Mutations in a nanobody directed at a response regulator receiver protein from Chroococcales

Target sequence: MAGKRVLVIDDDNGIREIIQVTLEIVAGWEVITASSGKEGIVKAQKEQPDLIILDFMMPELDGKATFKQLQANTQTHHIPTIFLTAREVNHEEEELMSSGITGIIHKPFDPPELVRKIEHFLHW

Starting nanobody, numbered sequentially along the chain: DVQLQESGGGLVQAGGSLRLSCAASGSTSSIWARGWWRQAPGKEREFVARIFSDGDTGLADSVKGRFTISIDSAENTLALQMNRLKPEDTAVYYCFALSNGVYWGQGTQVTVSS

Co-folded model of the target and the binder:
């Protein structure tokens, strides 16, 4: 539980804040935040988190494009990534899972379920 | 709004036990998580334990097997049973509750002497 570092990439201040508070307070994980895909890519390389939580819909560089750049970088392609998405994603979800992501968490999410899903996906 | 009050701290010899309590009042029906953090002198705060409203618990590795977290729902009181205490457990212990925001108690000192 202690010693895990999670990078949260989401342009929504409220979503970023609730995720940070939830993971830090109820799981004791270290949370690093980024408000854009570009900032997230820089921080992923610099901070080497144990997990990236990546919002799917962001302005300028969306989640899909952000993940593609993370995969193309040898210093970040090994970091597990979970998408946050509001969409019903029958077809799109299958494509995302085949792309190498670790999991998907749908918005709106229940904060306890956020913690449990991360623990499940990462075996933490 | 939620108000939290810790009690049960004190001085104890290594190997001993203490039971901390945290009474919650105010708008407590929407609390979905409660727990404990601690801060030792000169160190950053660290997570100790949490409990979700459905009874699911999580503990820091440093206290697993020694500490137990529980809720007395009849008294709306969070408890931390601390056994086999070590000098490294010396800290101010803060209870927290999450609902529409994060609420903290004022802290209770636990001192473990060798």
């Amino acid at each position: 539980m202690a010693g895990k570092r999670v990078l949260v990439i989401d342009d929504d201040n409220g979503i970023r804040e609730i995720i940070q508070v939830t993971l830090e307070i109820v799981a004791g994980w270290e949370v690093i935040t980024a408000s854009s895909g570009k900032e997230g890519i820089v921080k992923a390389q610099k901070e080497q988190p144990d997990l990236i939580i990546l919002d799917f819909m962001m302005p300028e560089l969306d989640g899909k494009a952000t993940f593609k750049q993370l995969q193309a970088n040898t210093q970040t392609h090994h970091i597990p990534t979970i998408f946050l998405t509001a969409r019903e994603v029958n077809h799109e979800e299958e494509e995302l899972m085949s792309s190498g992501i670790t999991g998907i968490i749908h918005k709106p999410f229940d904060p306890p379920e956020l913690v449990r899903k991360i623990e499940h996906f990462l075996h933490w | 709004d939620v108000q939290l009050q810790e009690s049960g701290g004190g001085l104890v010899q290594a190997g001993g036990s203490l039971r901390l309590s945290c009474a919650a009042s105010g708008s407590t029906s929407s609390i979905w998580a409660r727990g404990w953090w601690r801060q030792a002198p000169g160190k950053e705060r660290e997570f100790v334990a949490r409990i979700f409203s459905d009874g699911d618990t999580g503990l820091a590795d440093s206290v697993k097997g020694r500490f137990t977290i529980s809720i007395d729902s009849a008294e709306n009181t969070l408890a931390l049973q601390m056994n086999r205490l070590k000098p490294e457990d010396t800290a101010v212990y803060y209870c927290f509750a999450l609902s529409n925001g994060v609420y903290w108690g004022q802290g209770t000192q636990v001192t473990v002497s060798s």

All structures and binding outcomes are predictions from modeled complexes, not measurements.

Round 1. The mutations F52→E and G58→K, both in CDR2 of the starting binder, are predicted to strongly destabilize binding. F52 lies against target V26, P112, V115 and R116, whereas G58 makes no stable contact. The variant cannot be placed reliably on the target. A charge on this largely nonpolar patch is a plausible cause, although the two mutations are not separated.

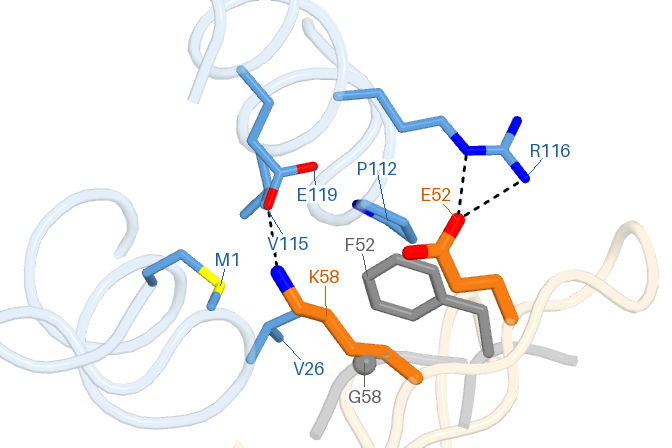
F52→E and G58→K near target V26, P112, V115 and R116, with old side chains in gray, new ones in orange and target residues in blue. In every panel, a dashed line is a polar contact in that particular model; the description keeps to bonds found in a majority of the models.

Round 2. Introducing R50→L into CDR2 sharply lowers predicted affinity. R50 rests against target V26, and the leucine variant has no dependable binding mode. Leucine would ordinarily suit a valine neighbor, so this contact does not explain the loss. Arginine's reach or polar tip may matter.

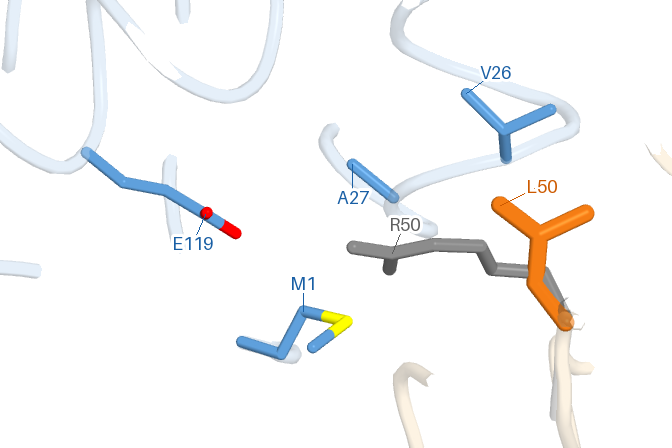
R50→L, superimposed on the earlier design's pose, with target V26, A27 and E119.

Round 3. The computed outcome of D56→W, G58→N and L59→Y in CDR2 is a large loss of target engagement. D56 forms a salt bridge with target R116, while G58 has no stable partner and L59 only grazes target M1. The variant's orientation is unresolved. Removing the salt bridge may contribute, but no mutation is isolated.

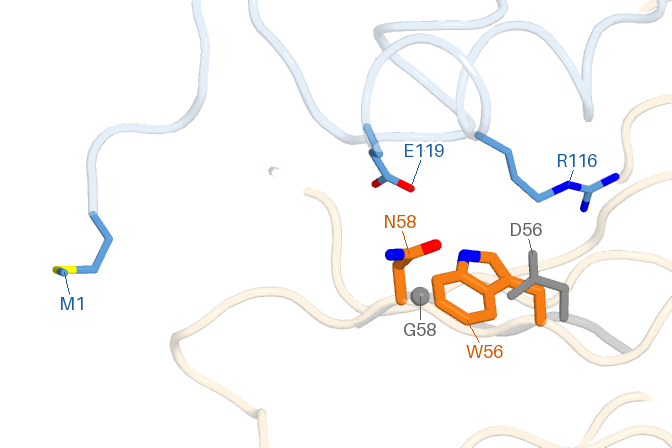
D56→W and G58→N with target M1, R116 and E119.

Round 4. Against the current lead, still the starting design, F52→V, D56→H and V102→P are predicted to give a much poorer binder. Valine offers less surface than F52 to the patch around target P112, and histidine lacks the negative charge that pairs D56 with target R116. In CDR3, V102 only brushes target V21, but proline could distort the loop. With no reliable complex, these possibilities remain open.

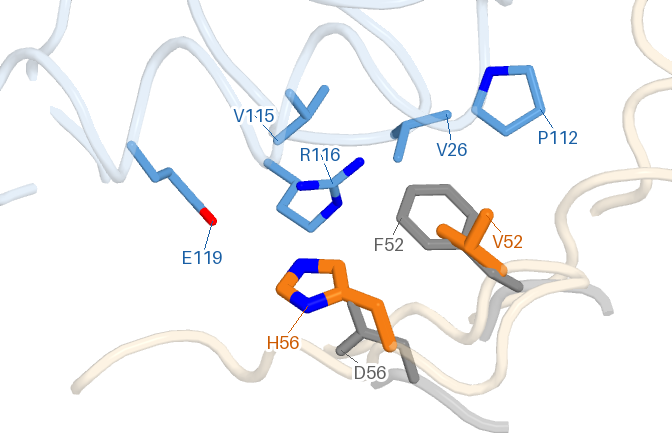
F52→V and D56→H with target V26, P112, V115, R116 and E119.

Round 5. Modeling of W32→L, D56→Y and N100→T indicates improved binding. In CDR1, leucine keeps the tryptophan's contacts with target P111 and P112 but gives up T22 and V26. Y56 replaces the salt bridge by lying against target R116 and hydrogen bonding to E119, a plausible benefit of a ring tipped with a hydroxyl. Position 100 in CDR3 has no stable contact either way. Binder A33 gains target V26, and binder V102 gains target I25 as L98 loses it. The credit cannot be divided, and all three mutations enter the current lead.

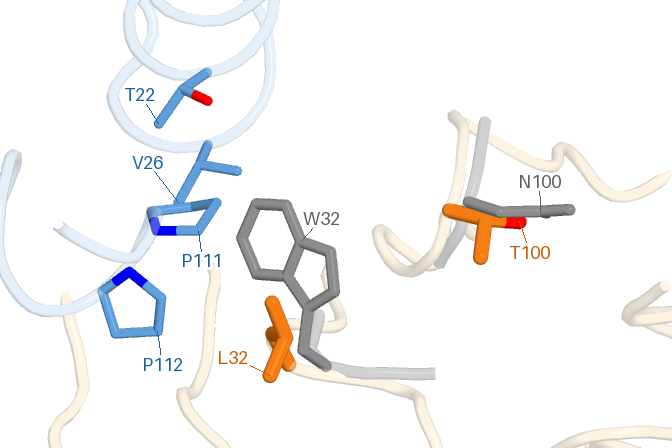
W32→L and N100→T with target T22, V26, P111 and P112.

Round 6. With L32→R, D54→K and L98→F, the binder is predicted to rank far below the current lead. L32 touches target P111 and P112, L98 in CDR3 touches V26 and P111, and D54 in CDR2 forms a salt bridge with R116. The variant finds no well-defined position. Lysine could repel that arginine, and R32 would bring charge to the two prolines, though neither effect is tested alone.

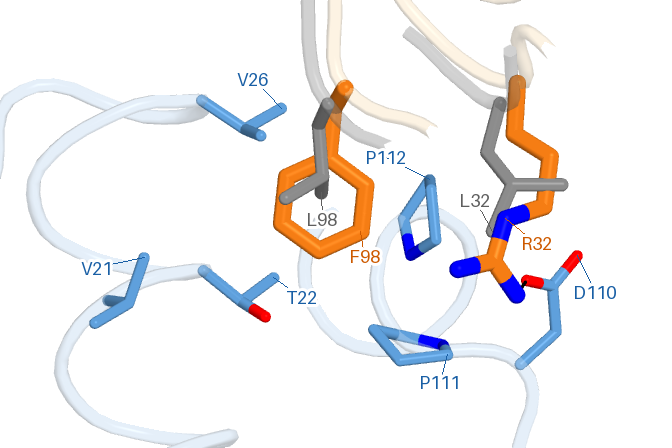
L98→F and L32→R with target V21, T22, V26, D110, P111 and P112.

Round 7. The mutation L32→I is predicted to be roughly neutral for binding. Leucine contacts target P111 and P112, whereas isoleucine only skims P112. The reduced contact has little apparent cost, suggesting that an aliphatic side chain contributes modestly here. The current lead keeps L32.

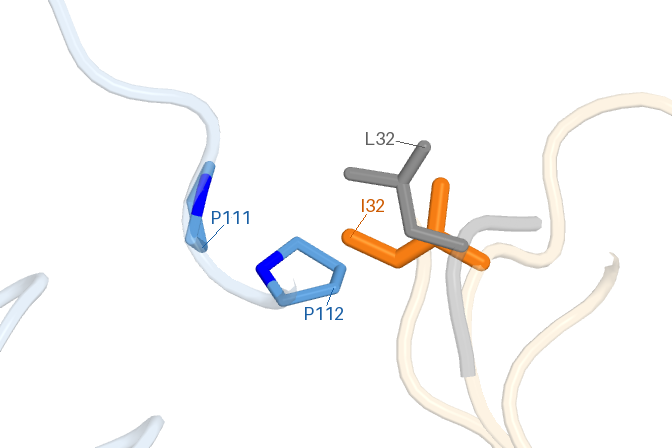
L32→I with target P111 and P112.

Round 8. Introducing Y56→R greatly reduces the binder's expected affinity. The tyrosine lies along target R116 and hydrogen bonds to E119, and the arginine variant yields no trustworthy complex. Although arginine could in principle pair with E119, it removes the ring and puts a positive charge beside R116, which probably outweighs that opportunity.

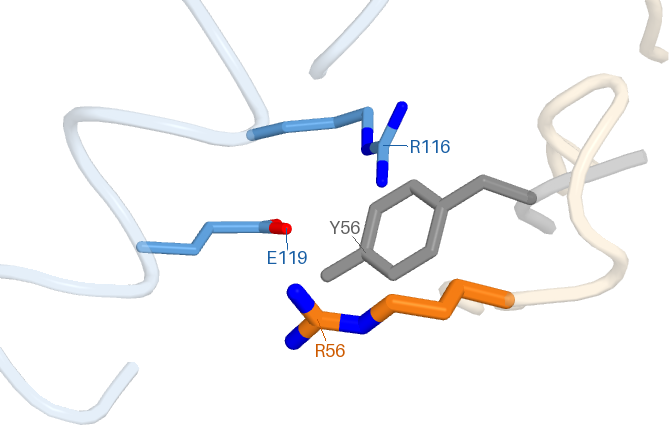
Y56→R with target R116 and E119.

Round 9. For R50→V, the predicted result is a large loss of engagement. In the current lead, R50 rests on target V26, hydrogen bonds to its backbone and forms a salt bridge with E119. The valine variant has no settled placement. Like leucine in round 2, valine is shorter and nonpolar, so both results suggest a need for arginine's long, charged side chain.

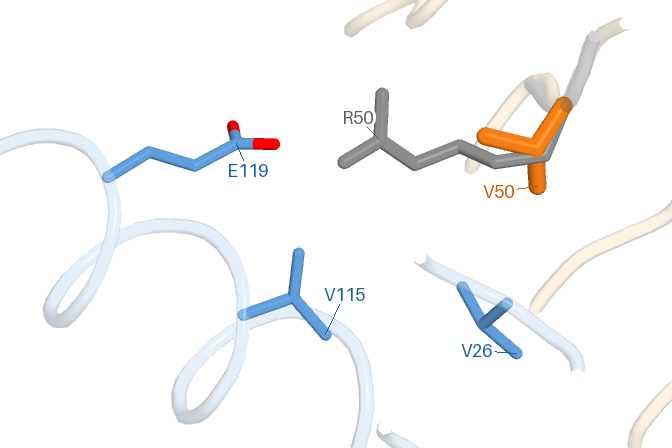
R50→V, superimposed on the earlier design's pose, with target V26, V115 and E119.

Round 10. Relative to the current lead, L59→F and L98→F are predicted to make a better binder. F98 retains the leucine's contacts with target V26 and P111 and extends to V21 and T22. Position 59 has no stable contact before or after. Fuller coverage of the target helix by the ring at 98 is the likelier explanation, although it is not isolated. The loss in round 6 therefore more probably came from the other two mutations. Both phenylalanines are carried forward.

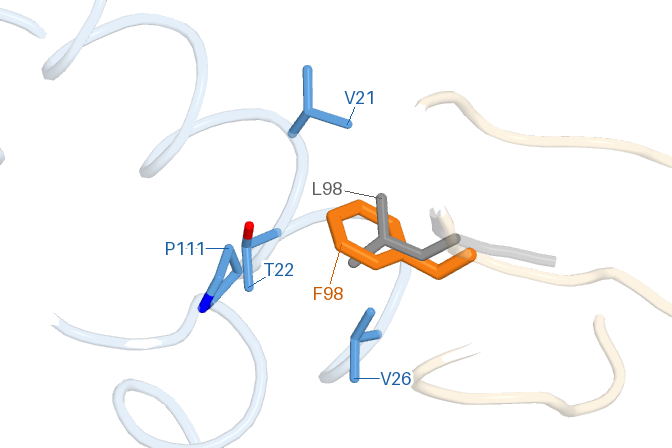
L98→F with target V21, T22, V26 and P111.

Round 11. The model reports severely impaired binding for D54→T. The salt bridge to target R116 disappears, and threonine makes no lasting contact in its place. Binder F47 also loses its contact with target V26, and R50 loses its hydrogen bond to the V26 backbone. The charge pair thus appears to steady neighboring parts of the interface.

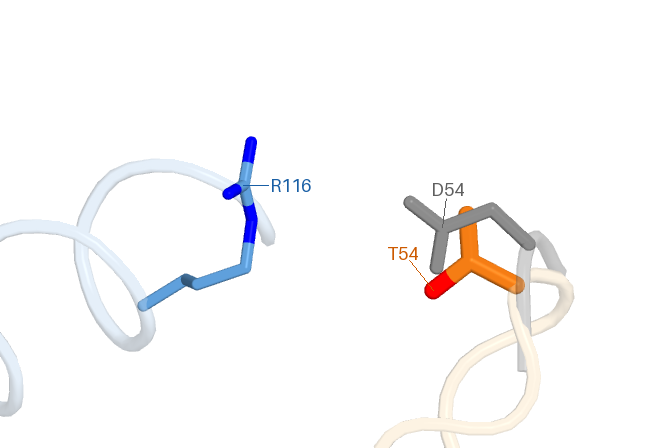
D54→T with target R116.

Round 12. With L32→I, now on the F98 background, the binder is expected to rank alongside the current lead. Here leucine touches only target P112, while isoleucine reaches both P111 and P112. The contact trend is opposite to that in round 7 and the outcome is the same, so the two isomers seem interchangeable. L32 stays.

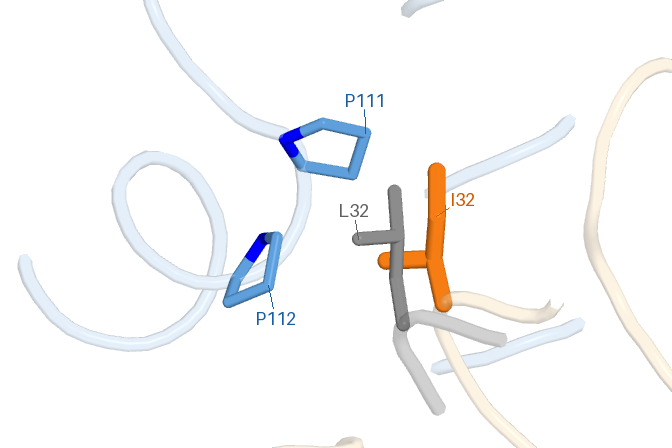
L32→I with target P111 and P112.

Round 13. The mutation D54→I is computed to be highly destabilizing for binding. Isoleucine cannot replace the aspartate's salt bridge with target R116, and the variant is not docked with any certainty. Together with the threonine result, this points to the negative charge as the useful feature at 54.

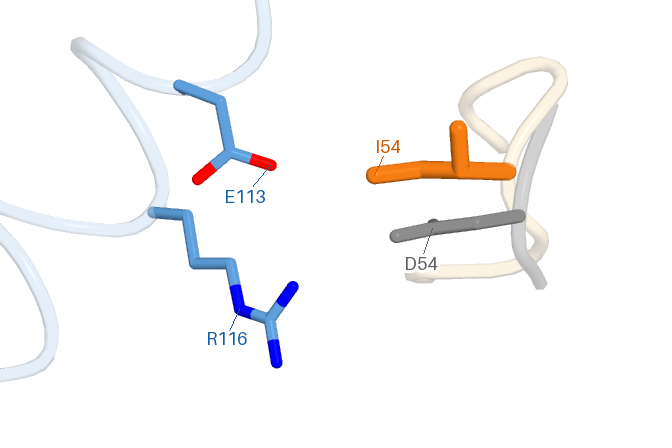
D54→I with target E113 and R116.

Round 14. Introducing A33→I, F52→E and Y56→D cuts predicted affinity steeply. In the current lead, A33 in CDR1 touches target V26, F52 covers V26, P112 and V115, and Y56 engages R116 and E119. No credible complex emerges. Isoleucine may crowd V26, and two aromatic contacts give way to acids. F52→E again accompanies a large loss, but again with other mutations.

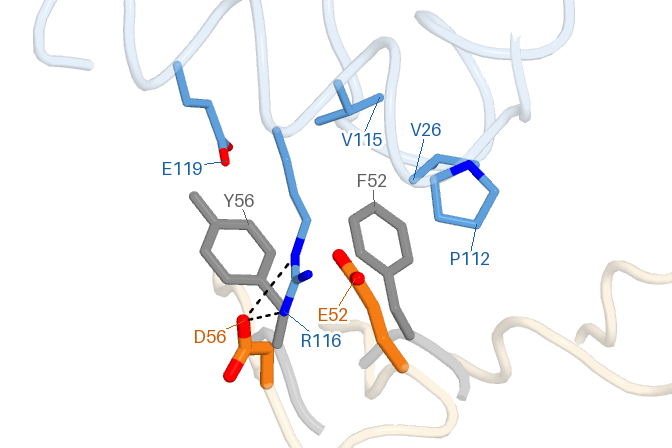
F52→E and Y56→D with target V26, P112, V115, R116 and E119.

Round 15. The modeled outcome of Y56→D and G101→A is a loss of engagement. Aspartate restores the original salt bridge with target R116 but gives up the hydrogen bond to E119, and binder R50 loses its hydrogen bond to the backbone of target V26. Position 101 in CDR3 has no stable contact in either form. The result agrees with round 5 in favoring tyrosine at 56, although an effect of alanine on the loop is not excluded.

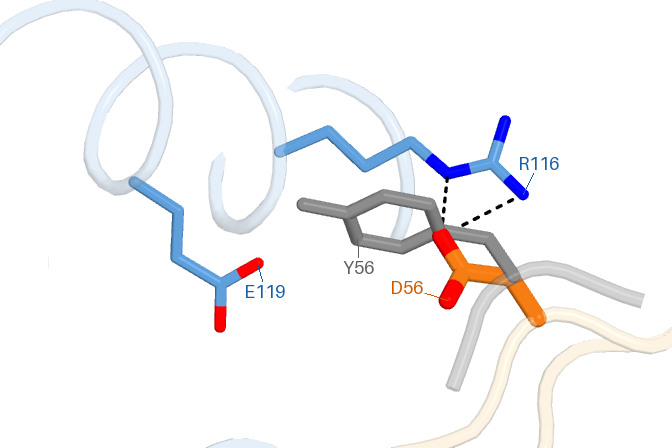
Y56→D with target R116 and E119.

Round 16. Compared with the current lead, F52→G, D54→R and F98→L leave a far poorer binder in the prediction. Glycine removes the ring from target V26, P112 and V115, and arginine sets like charge against R116. Leucine is smaller than F98, which spans target V21, T22, V26 and P111. The variant's placement is uncertain, and any of the three could contribute.

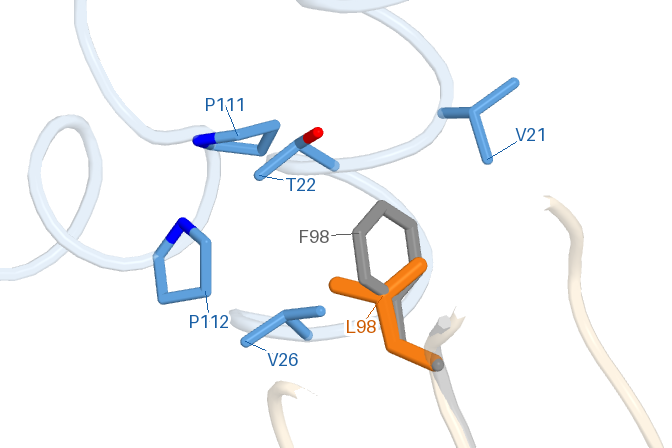
F98→L, superimposed on the earlier design's pose, with target V21, T22, V26, P111 and P112.

Round 17. Modeling of L32→W, which restores the starting residue, indicates improved binding. Leucine touches only target P112, whereas tryptophan covers V26, P111 and P112. Binder F98 gains target I25 and releases P111, and binder A33 loses target V26. The broad indole probably fills this nonpolar surface better than either aliphatic residue. The gain in round 5 may therefore have come despite W32→L, although the backgrounds differ. W32 joins the current lead.

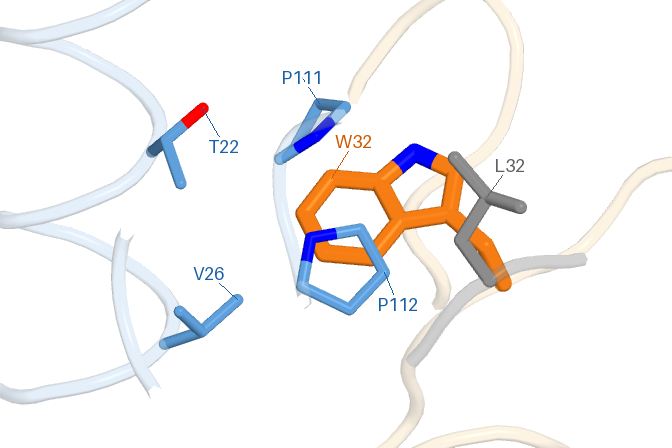
L32→W with target T22, V26, P111 and P112.

Round 18. With F96→I and F98→Y in CDR3, the binder is predicted to fall well below the current lead. F96 lies against target I25 and V26, but isoleucine holds neither. Y98 keeps I25 and V26 and adds a hydrogen bond to the I25 backbone, while losing V21 and T22. Binder F47 and R50 both lose their packing against target V26, and binder D61 gains a salt bridge with target K4. The new polar contacts apparently cannot offset the lost nonpolar packing, though the two mutations are not distinguished.

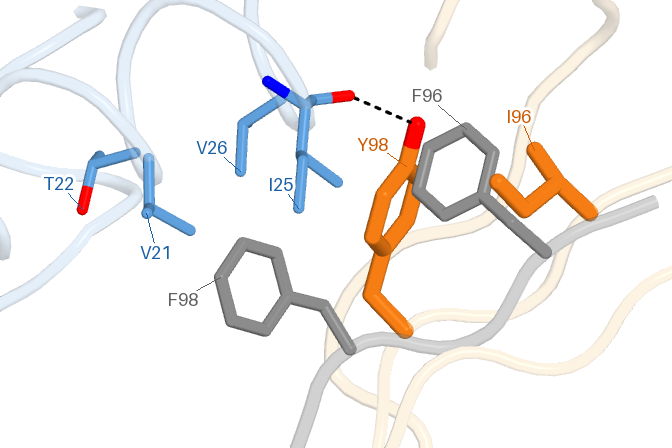
F98→Y and F96→I with target V21, T22, I25 and V26.

Round 19. The mutation D54→S is predicted to destabilize binding. Serine makes only marginal contact with target R116, where aspartate forms a salt bridge, again consistent with a need for negative charge. The loss is smaller than with threonine or isoleucine, but those were tested on an earlier lead, and the contacts do not clearly explain the difference. D54 is retained.

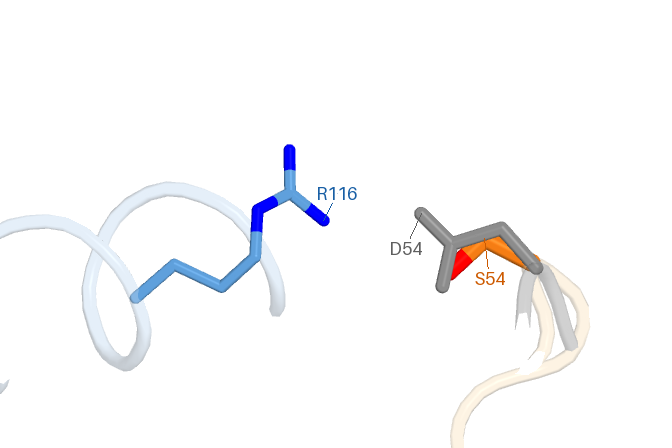
D54→S with target R116.

The best design is the lead from round 17. It differs from the start by D56→Y, L59→F, L98→F and N100→T, has a confidently modeled interface, and is predicted to bind far better.

Final sequence: DVQLQESGGGLVQAGGSLRLSCAASGSTSSIWARGWWRQAPGKEREFVARIFSDGYTGFADSVKGRFTISIDSAENTLALQMNRLKPEDTAVYYCFAFSTGVYWGQGTQVTVSS

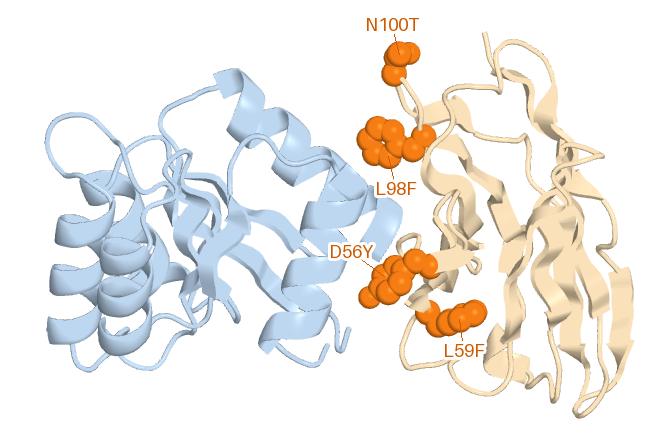
The whole final complex, with the target in pale blue, the binder in pale orange and side chains that differ from the start as orange spheres.

The predictions favor broad aromatic coverage of the target's nonpolar helical surface around I25, V26, P111 and P112. Binder W32 covers V26 and both prolines, and does better than leucine. F52 covers V26, P112 and V115, while F96 and F98 share I25 and V26, with F98 extending to V21 and T22. The evidence for these three phenylalanines comes from combined mutations. Binder V102 and the untested framework residues W37, F47 and W104 complete the packing along target I25 to G28, and W37 also hydrogen bonds to the I25 backbone.

At the charged edge of the site, the predictions favor three distinct side chains. Arginine at binder position 50 reaches target E119 and the V26 backbone, aspartate at 54 pairs with R116, and tyrosine at 56 lies on R116 while hydrogen bonding to E119. Binder F59 and T100 make no stable contact and have no demonstrated benefit of their own. The models argue most clearly against aliphatic residues at 50, loss of the negative charge at 54 and arginine at 56. With less certainty, they also disfavor shrinking the aromatic side chains or placing charge against the nonpolar patch.